# Side-chain variation in a minibinder against an ABC transport auxiliary lipoprotein

The target was an ABC-type transport auxiliary lipoprotein component domain-containing protein from Hyphomicrobiales, possibly a single domain of it: MTKGLDIVFQSLDSEYVLARVIWREQDSGGGTVTLEIPVRNSAAAPKSTEQLKADARALAIRFARAFADTIQD

The starting design was an 89-residue minibinder: HENEVRIEVEATIPLASPAGEEDEDADDLVEVRLTVTAPRSKLRLARLLMRRLVRALAGFGGEVTARLRARGRVFRLVRRPDGTEEETQ

This is the structural model for those sequences.
Amino acid sequence: MTKGLDIVFQSLDSEYVLARVIWREQDSGGGTVTLEIPVRNSAAAPKSTEQLKADARALAIRFARAFADTIQD
Amino acid sequence: HENEVRIEVEATIPLASPAGEEDEDADDLVEVRLTVTAPRSKLRLARLLMRRLVRALAGFGGEVTARLRARGRVFRLVRRPDGTEEETQ
């Protein structure tokens, strides 16, 4: 579940699109976290919007898992 | 702008691929940028967060560079793959 999570795509080059994953902590001044991840999207085999979102989400989960691991210790 | 703290972290990570290809182009290292903005009153927490983000991203390998900007002050932290850290102002 990606509550409060927005994913916006931006052109990067012929092999990657930039996924901007945006977390907002609170509506009123809590802060914002933006993660910019290149996602593979070759012009020779372009991905659908759903595939791009799934790839970006998987990468974001890897970051979230790494961060959670550092907090547990 | 003047009332916020900004952390910018840049790291290199491999992209995971489930494909059975052995040419390793699916595991290329790519540069990832993480930006955190927060109210200026949170500067102390932001410095702690910067160290945690650098530590977490260093687990993927490669060099991690972080900058914290707060009202004309810049705190920079670099962590290299051999584990050395360099902190400057």

The site combined a strand and a helix. The binder's second strand paired with the backbone of target Thr32, Thr34 and Glu36, while its first helix lay against target Phe63, Ala66, Phe67 and Thr70. All complexes were modelled, and all outcomes were predicted from them rather than measured.

Each trial was built on and compared with the current lead, the best design to that point. Residues belong to the binder unless marked as the target's.

## The loops and the neighbouring strand

With Leu15 to Ser and Val30 to Ala engineered into it, the binder was predicted to be a far looser partner. Leu15, in a loop, had grazed target Leu59 and Arg62, and Val30, on the second strand, had rested on target Pro38. The variant could not be placed reliably. Loss of nonpolar surface was a plausible cause, though neither mutation was isolated.

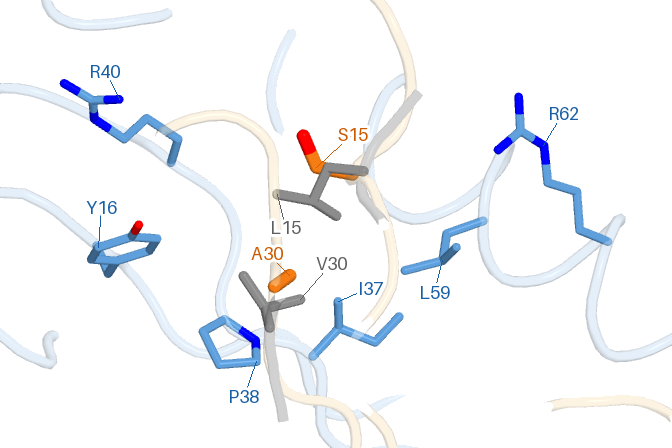
Leu15 to Ser and Val30 to Ala near target Pro38, Leu59 and Arg62, with old side chains gray, new ones orange and target residues blue. In every panel, a dashed line is a polar contact in that particular model; the text counts only contacts that most of the models share.

The second trial combined Asn3 to Glu with Ala26 to Gly, and the computed effect on binding was unfavorable. Neither loop residue had touched the target consistently, and the variant's placement was uncertain, so contacts did not explain the decline.

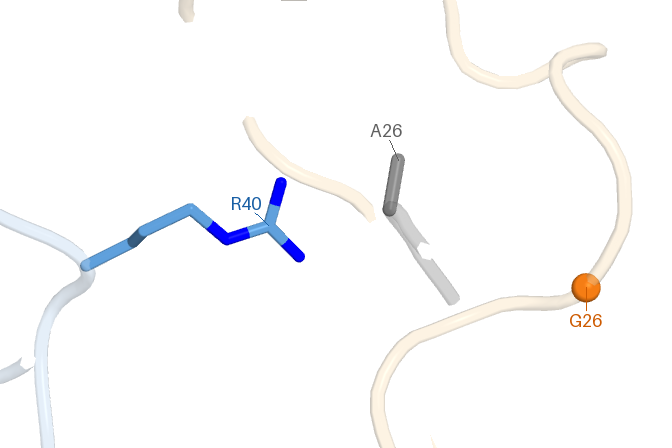
Ala26 to Gly near target Arg40, with the variant laid onto the earlier design's pose.

Leu15 to Met with Val30 to Met left predicted binding about level with the current lead. Met15 settled against target Arg62 and Phe63, where leucine had made only glancing contact with the helix, and Met30 kept valine's contact with target Pro38. Arg52 gained a salt bridge to target Asp73. Flexible nonpolar replacements seemed tolerated, but were not retained.

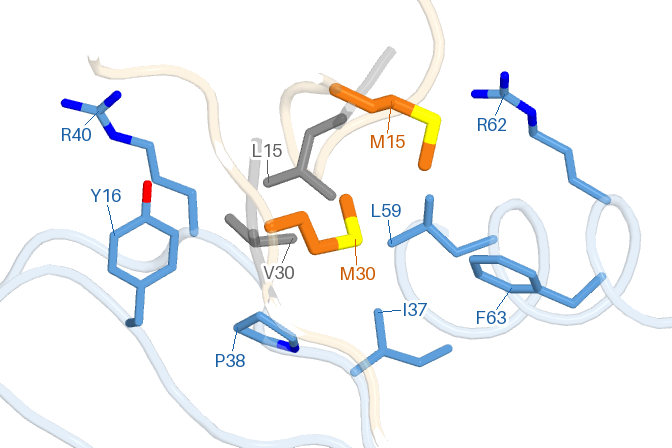
Leu15 to Met and Val30 to Met beside target Pro38, Arg62 and Phe63.

Relative to the current lead, Leu15 to Glu with Thr37 to His was predicted to bind far worse. The pair put a charge where leucine had approached the target helix, and a ring where threonine's backbone had paired with target Thr32. No dependable complex emerged, leaving their separate roles unresolved.

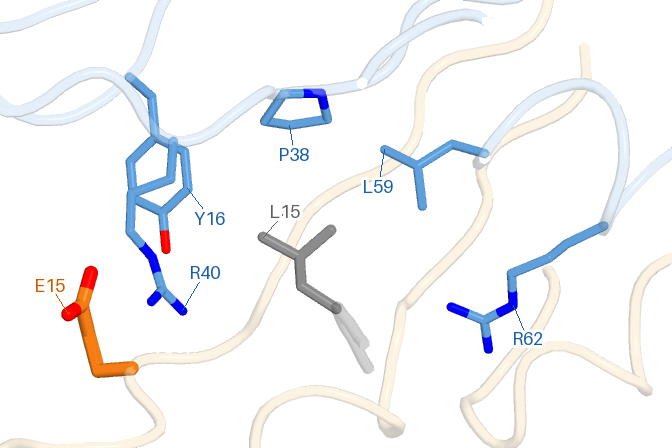
Leu15 to Glu, overlaid on the earlier design's pose, near target Arg40, Leu59 and Arg62.

Within the binder, Leu15 to Tyr greatly increased predicted affinity and gave a new lead. Whereas leucine had brushed target Leu59 and Arg62, tyrosine packed against target Tyr16 and Arg40 and hydrogen-bonded to the latter's backbone. A broad ring with a polar tip probably suited this partly polar patch. Elsewhere, Asp28 gained a hydrogen bond to target Tyr16, Thr37 gained one to the backbone of target Thr32, and Arg52 met target Phe67.

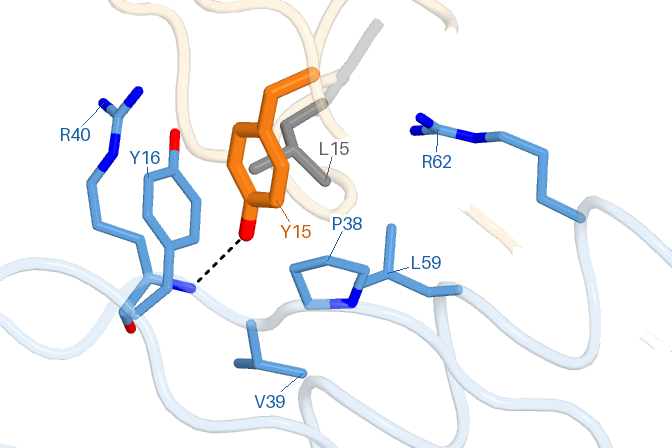
Leu15 to Tyr among target Tyr16, Pro38, Val39 and Arg40.

The variant with Ala16 to Glu and Val30 to Ile was expected to bind about as well as the current lead, and was set aside. Alanine had scarcely reached target Leu59 and Arg62, whereas glutamate formed a salt bridge with that arginine. Ile30 covered target Tyr16 and Pro38 as valine had. The added charge pair brought no evident benefit, perhaps because water competes well for such groups.

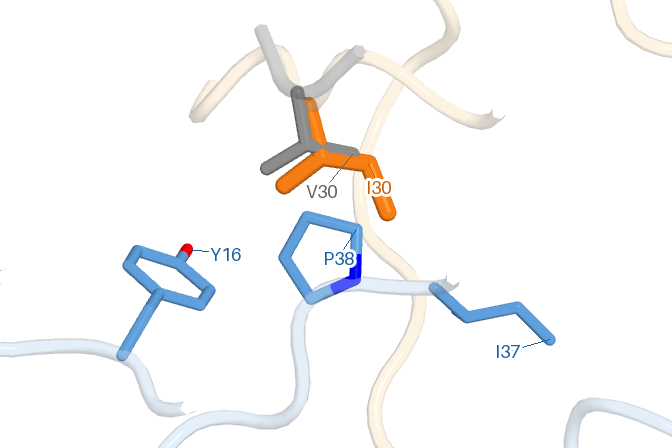
Val30 to Ile beside target Tyr16, Ile37 and Pro38.

## The paired strand and outlying loops

With Leu34 to Phe and Thr37 to Ser in its second strand, the binder became a looser partner in the predictions. Phe34 kept leucine's contact with target Leu35 and also reached target Phe63. Ser37 preserved backbone pairing with target Thr32 but lost threonine's additional hydrogen bond. The ring may have crowded the interface, or serine may have supported the strand less well.

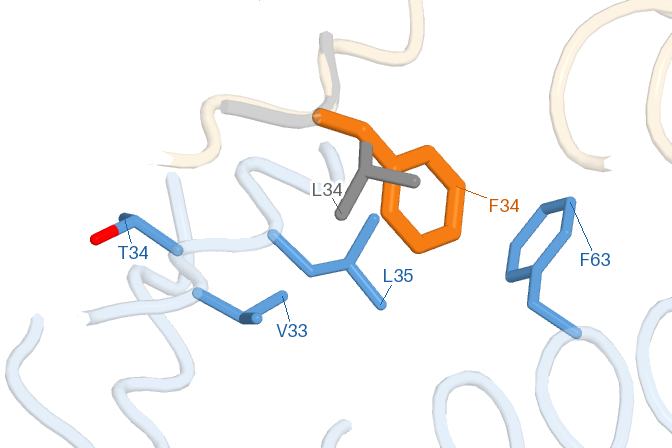
Leu34 to Phe near target Val33, Leu35 and Phe63.

For Asp82 to Pro, the predicted effect on binding was unfavorable. Neither residue at this loop position engaged the target steadily, although Arg52 lost its packing against target Phe67. Proline restricts the backbone and might have acted through the fold, but the contacts offered no direct explanation.

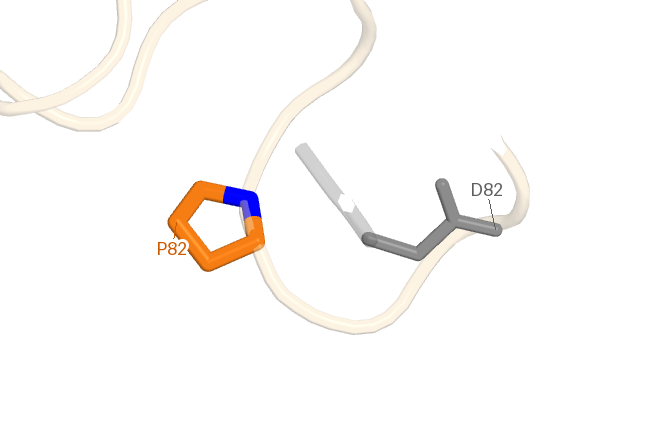
Asp82 to Pro, with no target residue close enough to be drawn.

Asp28 to Gly with Glu31 to Asp left computed binding essentially flat. Glycine gave up the loop's hydrogen bond to target Tyr16 and salt bridge to target Arg40, while strand position 31 remained marginal to target Glu36 and Pro38. Those polar links therefore appeared dispensable, although the current lead was kept.

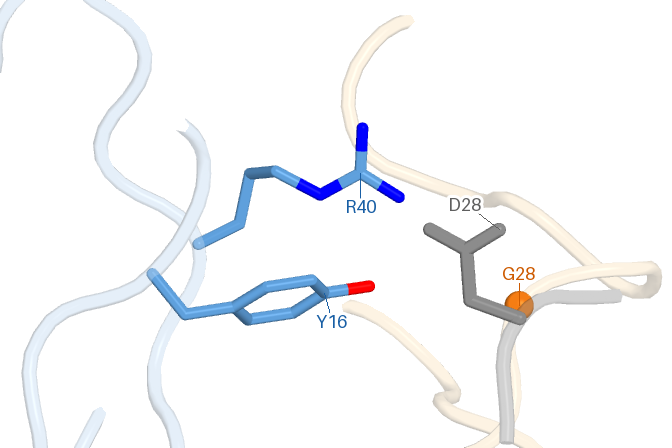
Asp28 to Gly beside target Tyr16 and Arg40.

Relative to the current lead, Thr37 to Arg was predicted to bind about the same, and was not carried forward. Threonine's extra hydrogen bond to target Thr32 disappeared, but the backbone pairing survived, suggesting that this position contributed mainly through its main chain.

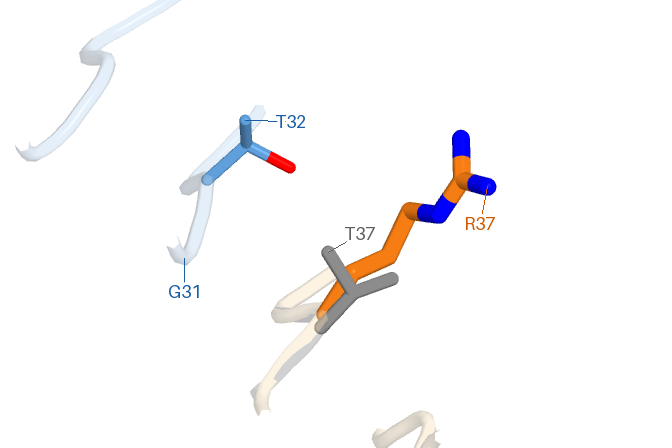
Thr37 to Arg next to target Gly31 and Thr32.

## Along the target helix

Together, Ala16 to Ile and Arg52 to His increased predicted affinity, and both entered the lead. Ile16 packed against target Leu59 and Arg62, which alanine had only skimmed. On the first helix, His52 retained arginine's contacts with target Phe67 and Thr70, adding a hydrogen bond to that threonine's side chain and packing against target Ile71. Asp25 gained a salt bridge to target Arg40, and Glu21 no longer lay near the like charge of target Asp55. Closer fit at either end of the helix could explain the gain, but neither mutation could be credited alone.

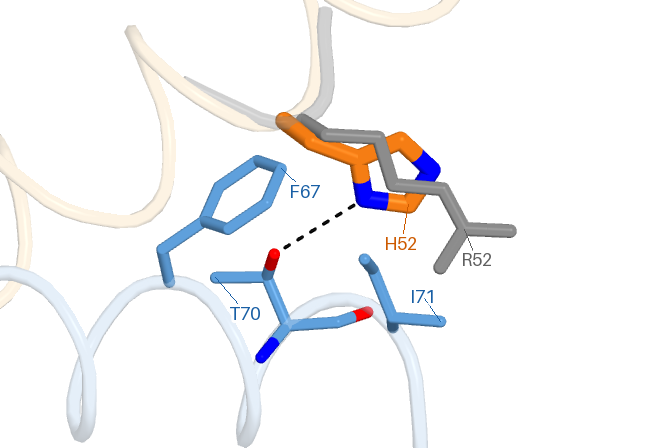
Arg52 to His against target Phe67, Thr70 and Ile71.

The variant with Leu53 to Asp and Ala56 to Lys was expected to bind far less avidly than the current lead. Of leucine's partners, target Phe63 and Phe67, Asp53 kept only the latter. Ala56 had nestled against target Ala66 and Phe67, whereas lysine merely grazed target Ala66 and Thr70. Stripping water from charged groups at this hydrophobic face was probably costly.

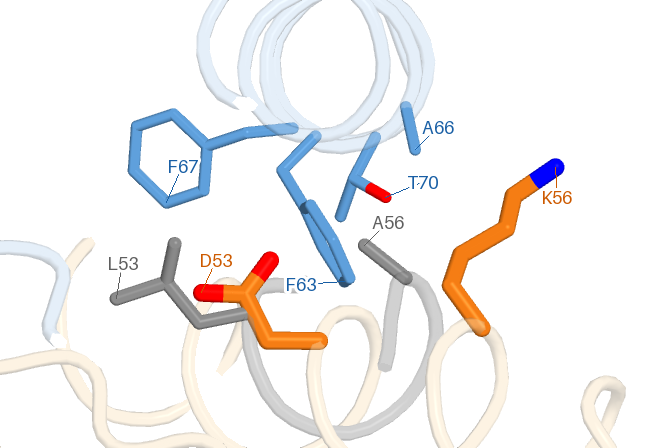
Leu53 to Asp and Ala56 to Lys facing target Phe63, Ala66, Phe67 and Thr70.

With Ile16 to Leu, the binder was modelled as an essentially unchanged partner, and isoleucine stayed. Leucine held on to target Arg62 but not target Leu59, and the salt bridge from Asp25 to target Arg40 lapsed. Neither lost contact seemed decisive.

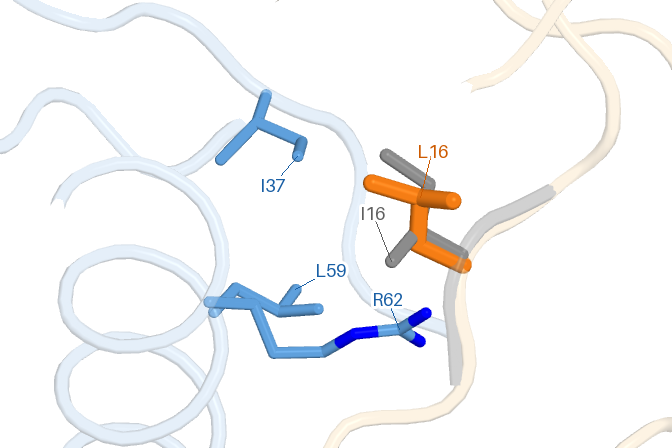
Ile16 to Leu near target Ile37, Leu59 and Arg62.

## The hydrophobic face shared by strand and helix

For Leu34 to Val with Ala38 to Leu, the computed effect on binding was favorable, and both strand mutations were carried forward. Val34 kept leucine's contact with target Phe63 while giving up target Leu35. Leu38, like alanine, hardly reached target Gly31. Contacts did not account for the gain, although the preference of beta-branched valine for strands may have contributed.

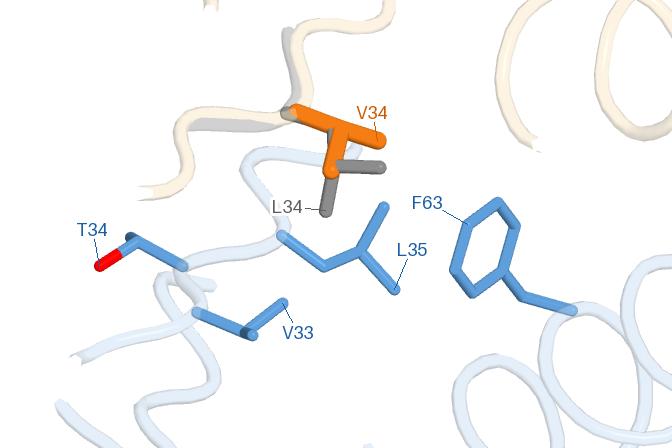
Leu34 to Val near target Val33, Leu35 and Phe63.

Thr37 to Val with Leu49 to Phe left predicted binding about level, and the lead unchanged. Val37 maintained backbone pairing with target Thr32, and Phe49, on the first helix, lay against target Phe67 as leucine had. The larger ring found no new partner.

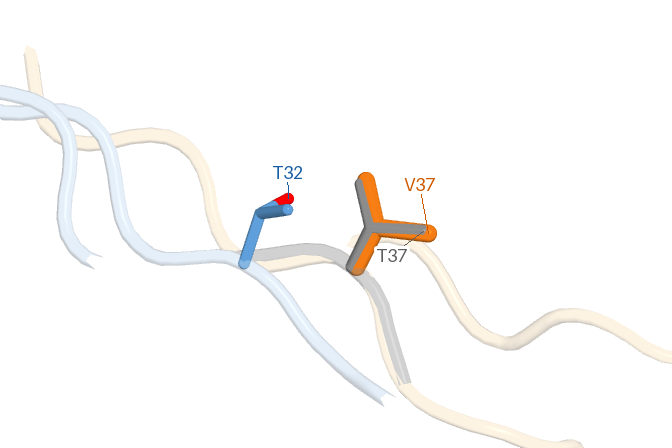
Thr37 to Val opposite target Thr32.

Relative to the current lead, Val30 to His with Leu53 to Gln was predicted to bind worse. His30 kept valine's packing against target Tyr16 and Pro38 and hydrogen-bonded to that tyrosine, while Asp28 lost its salt bridge to target Arg40. Gln53 retained target Phe67 but lost target Phe63, as aspartate had. This suggested a preference for a nonpolar residue at position 53, though it was never varied alone.

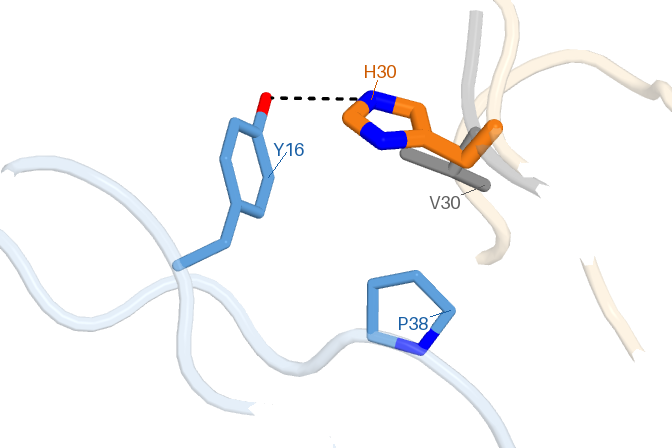
Val30 to His beside target Tyr16 and Pro38.

Within the first helix, Ala56 to Asp sharply decreased predicted affinity. Aspartate exchanged alanine's packing against target Ala66 and Phe67 for a hydrogen bond to target Thr70. His52 lost its contact with target Phe67 and its bond to the side chain of target Thr70, and Val34 parted from target Phe63. As with lysine, a larger, charged residue seemed to fit this close nonpolar junction poorly.

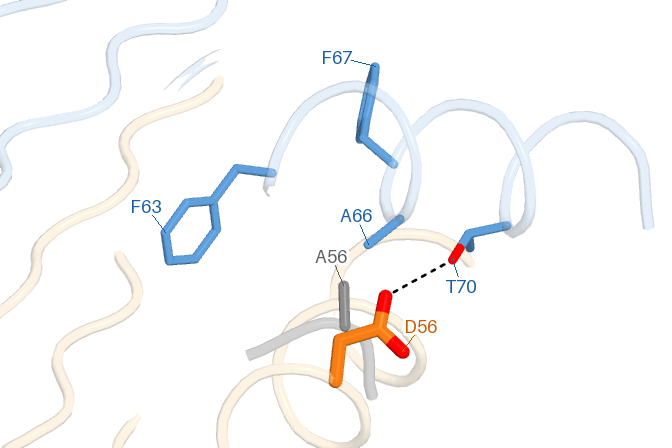
Ala56 to Asp facing target Phe63, Ala66, Phe67 and Thr70.

## The whole interface

The best design carried Tyr15, Ile16, Val34, Leu38 and His52. Its interface was modelled with confidence, and its predicted binding far exceeded that of the start.

Its sequence was: HENEVRIEVEATIPYISPAGEEDEDADDLVEVRVTVTLPRSKLRLARLLMRHLVRALAGFGGEVTARLRARGRVFRLVRRPDGTEEETQ

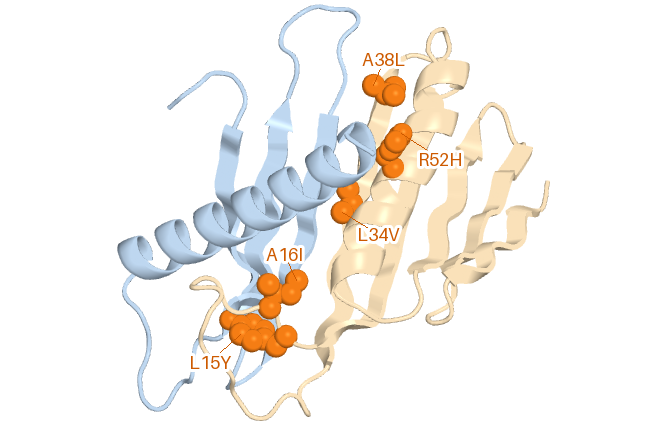
The final complex, with the target pale blue, the binder pale orange and side chains differing from the start as orange spheres.

The predictions favored a binder strand paired with the target through the backbones of positions 33, 35 and 37, beside a helix covering target Phe63 and Phe67 with nonpolar residues at 49, 53 and 57 and a small alanine at 56. The clearest gain came from tyrosine at 15, against target Tyr16 and Arg40. Ile16 with His52, and Val34 with Leu38, were favored as pairs. Position 30 accommodated medium-sized nonpolar side chains over target Pro38, and position 37 tolerated arginine or valine.

The predictions argued against charge at 56 and proline at 82 and, less certainly because the mutations came in pairs, against polar residues at 53, serine or glutamate at 15, and phenylalanine at 34. They gave no support to trading nonpolar packing on the target helix for an extra polar bond.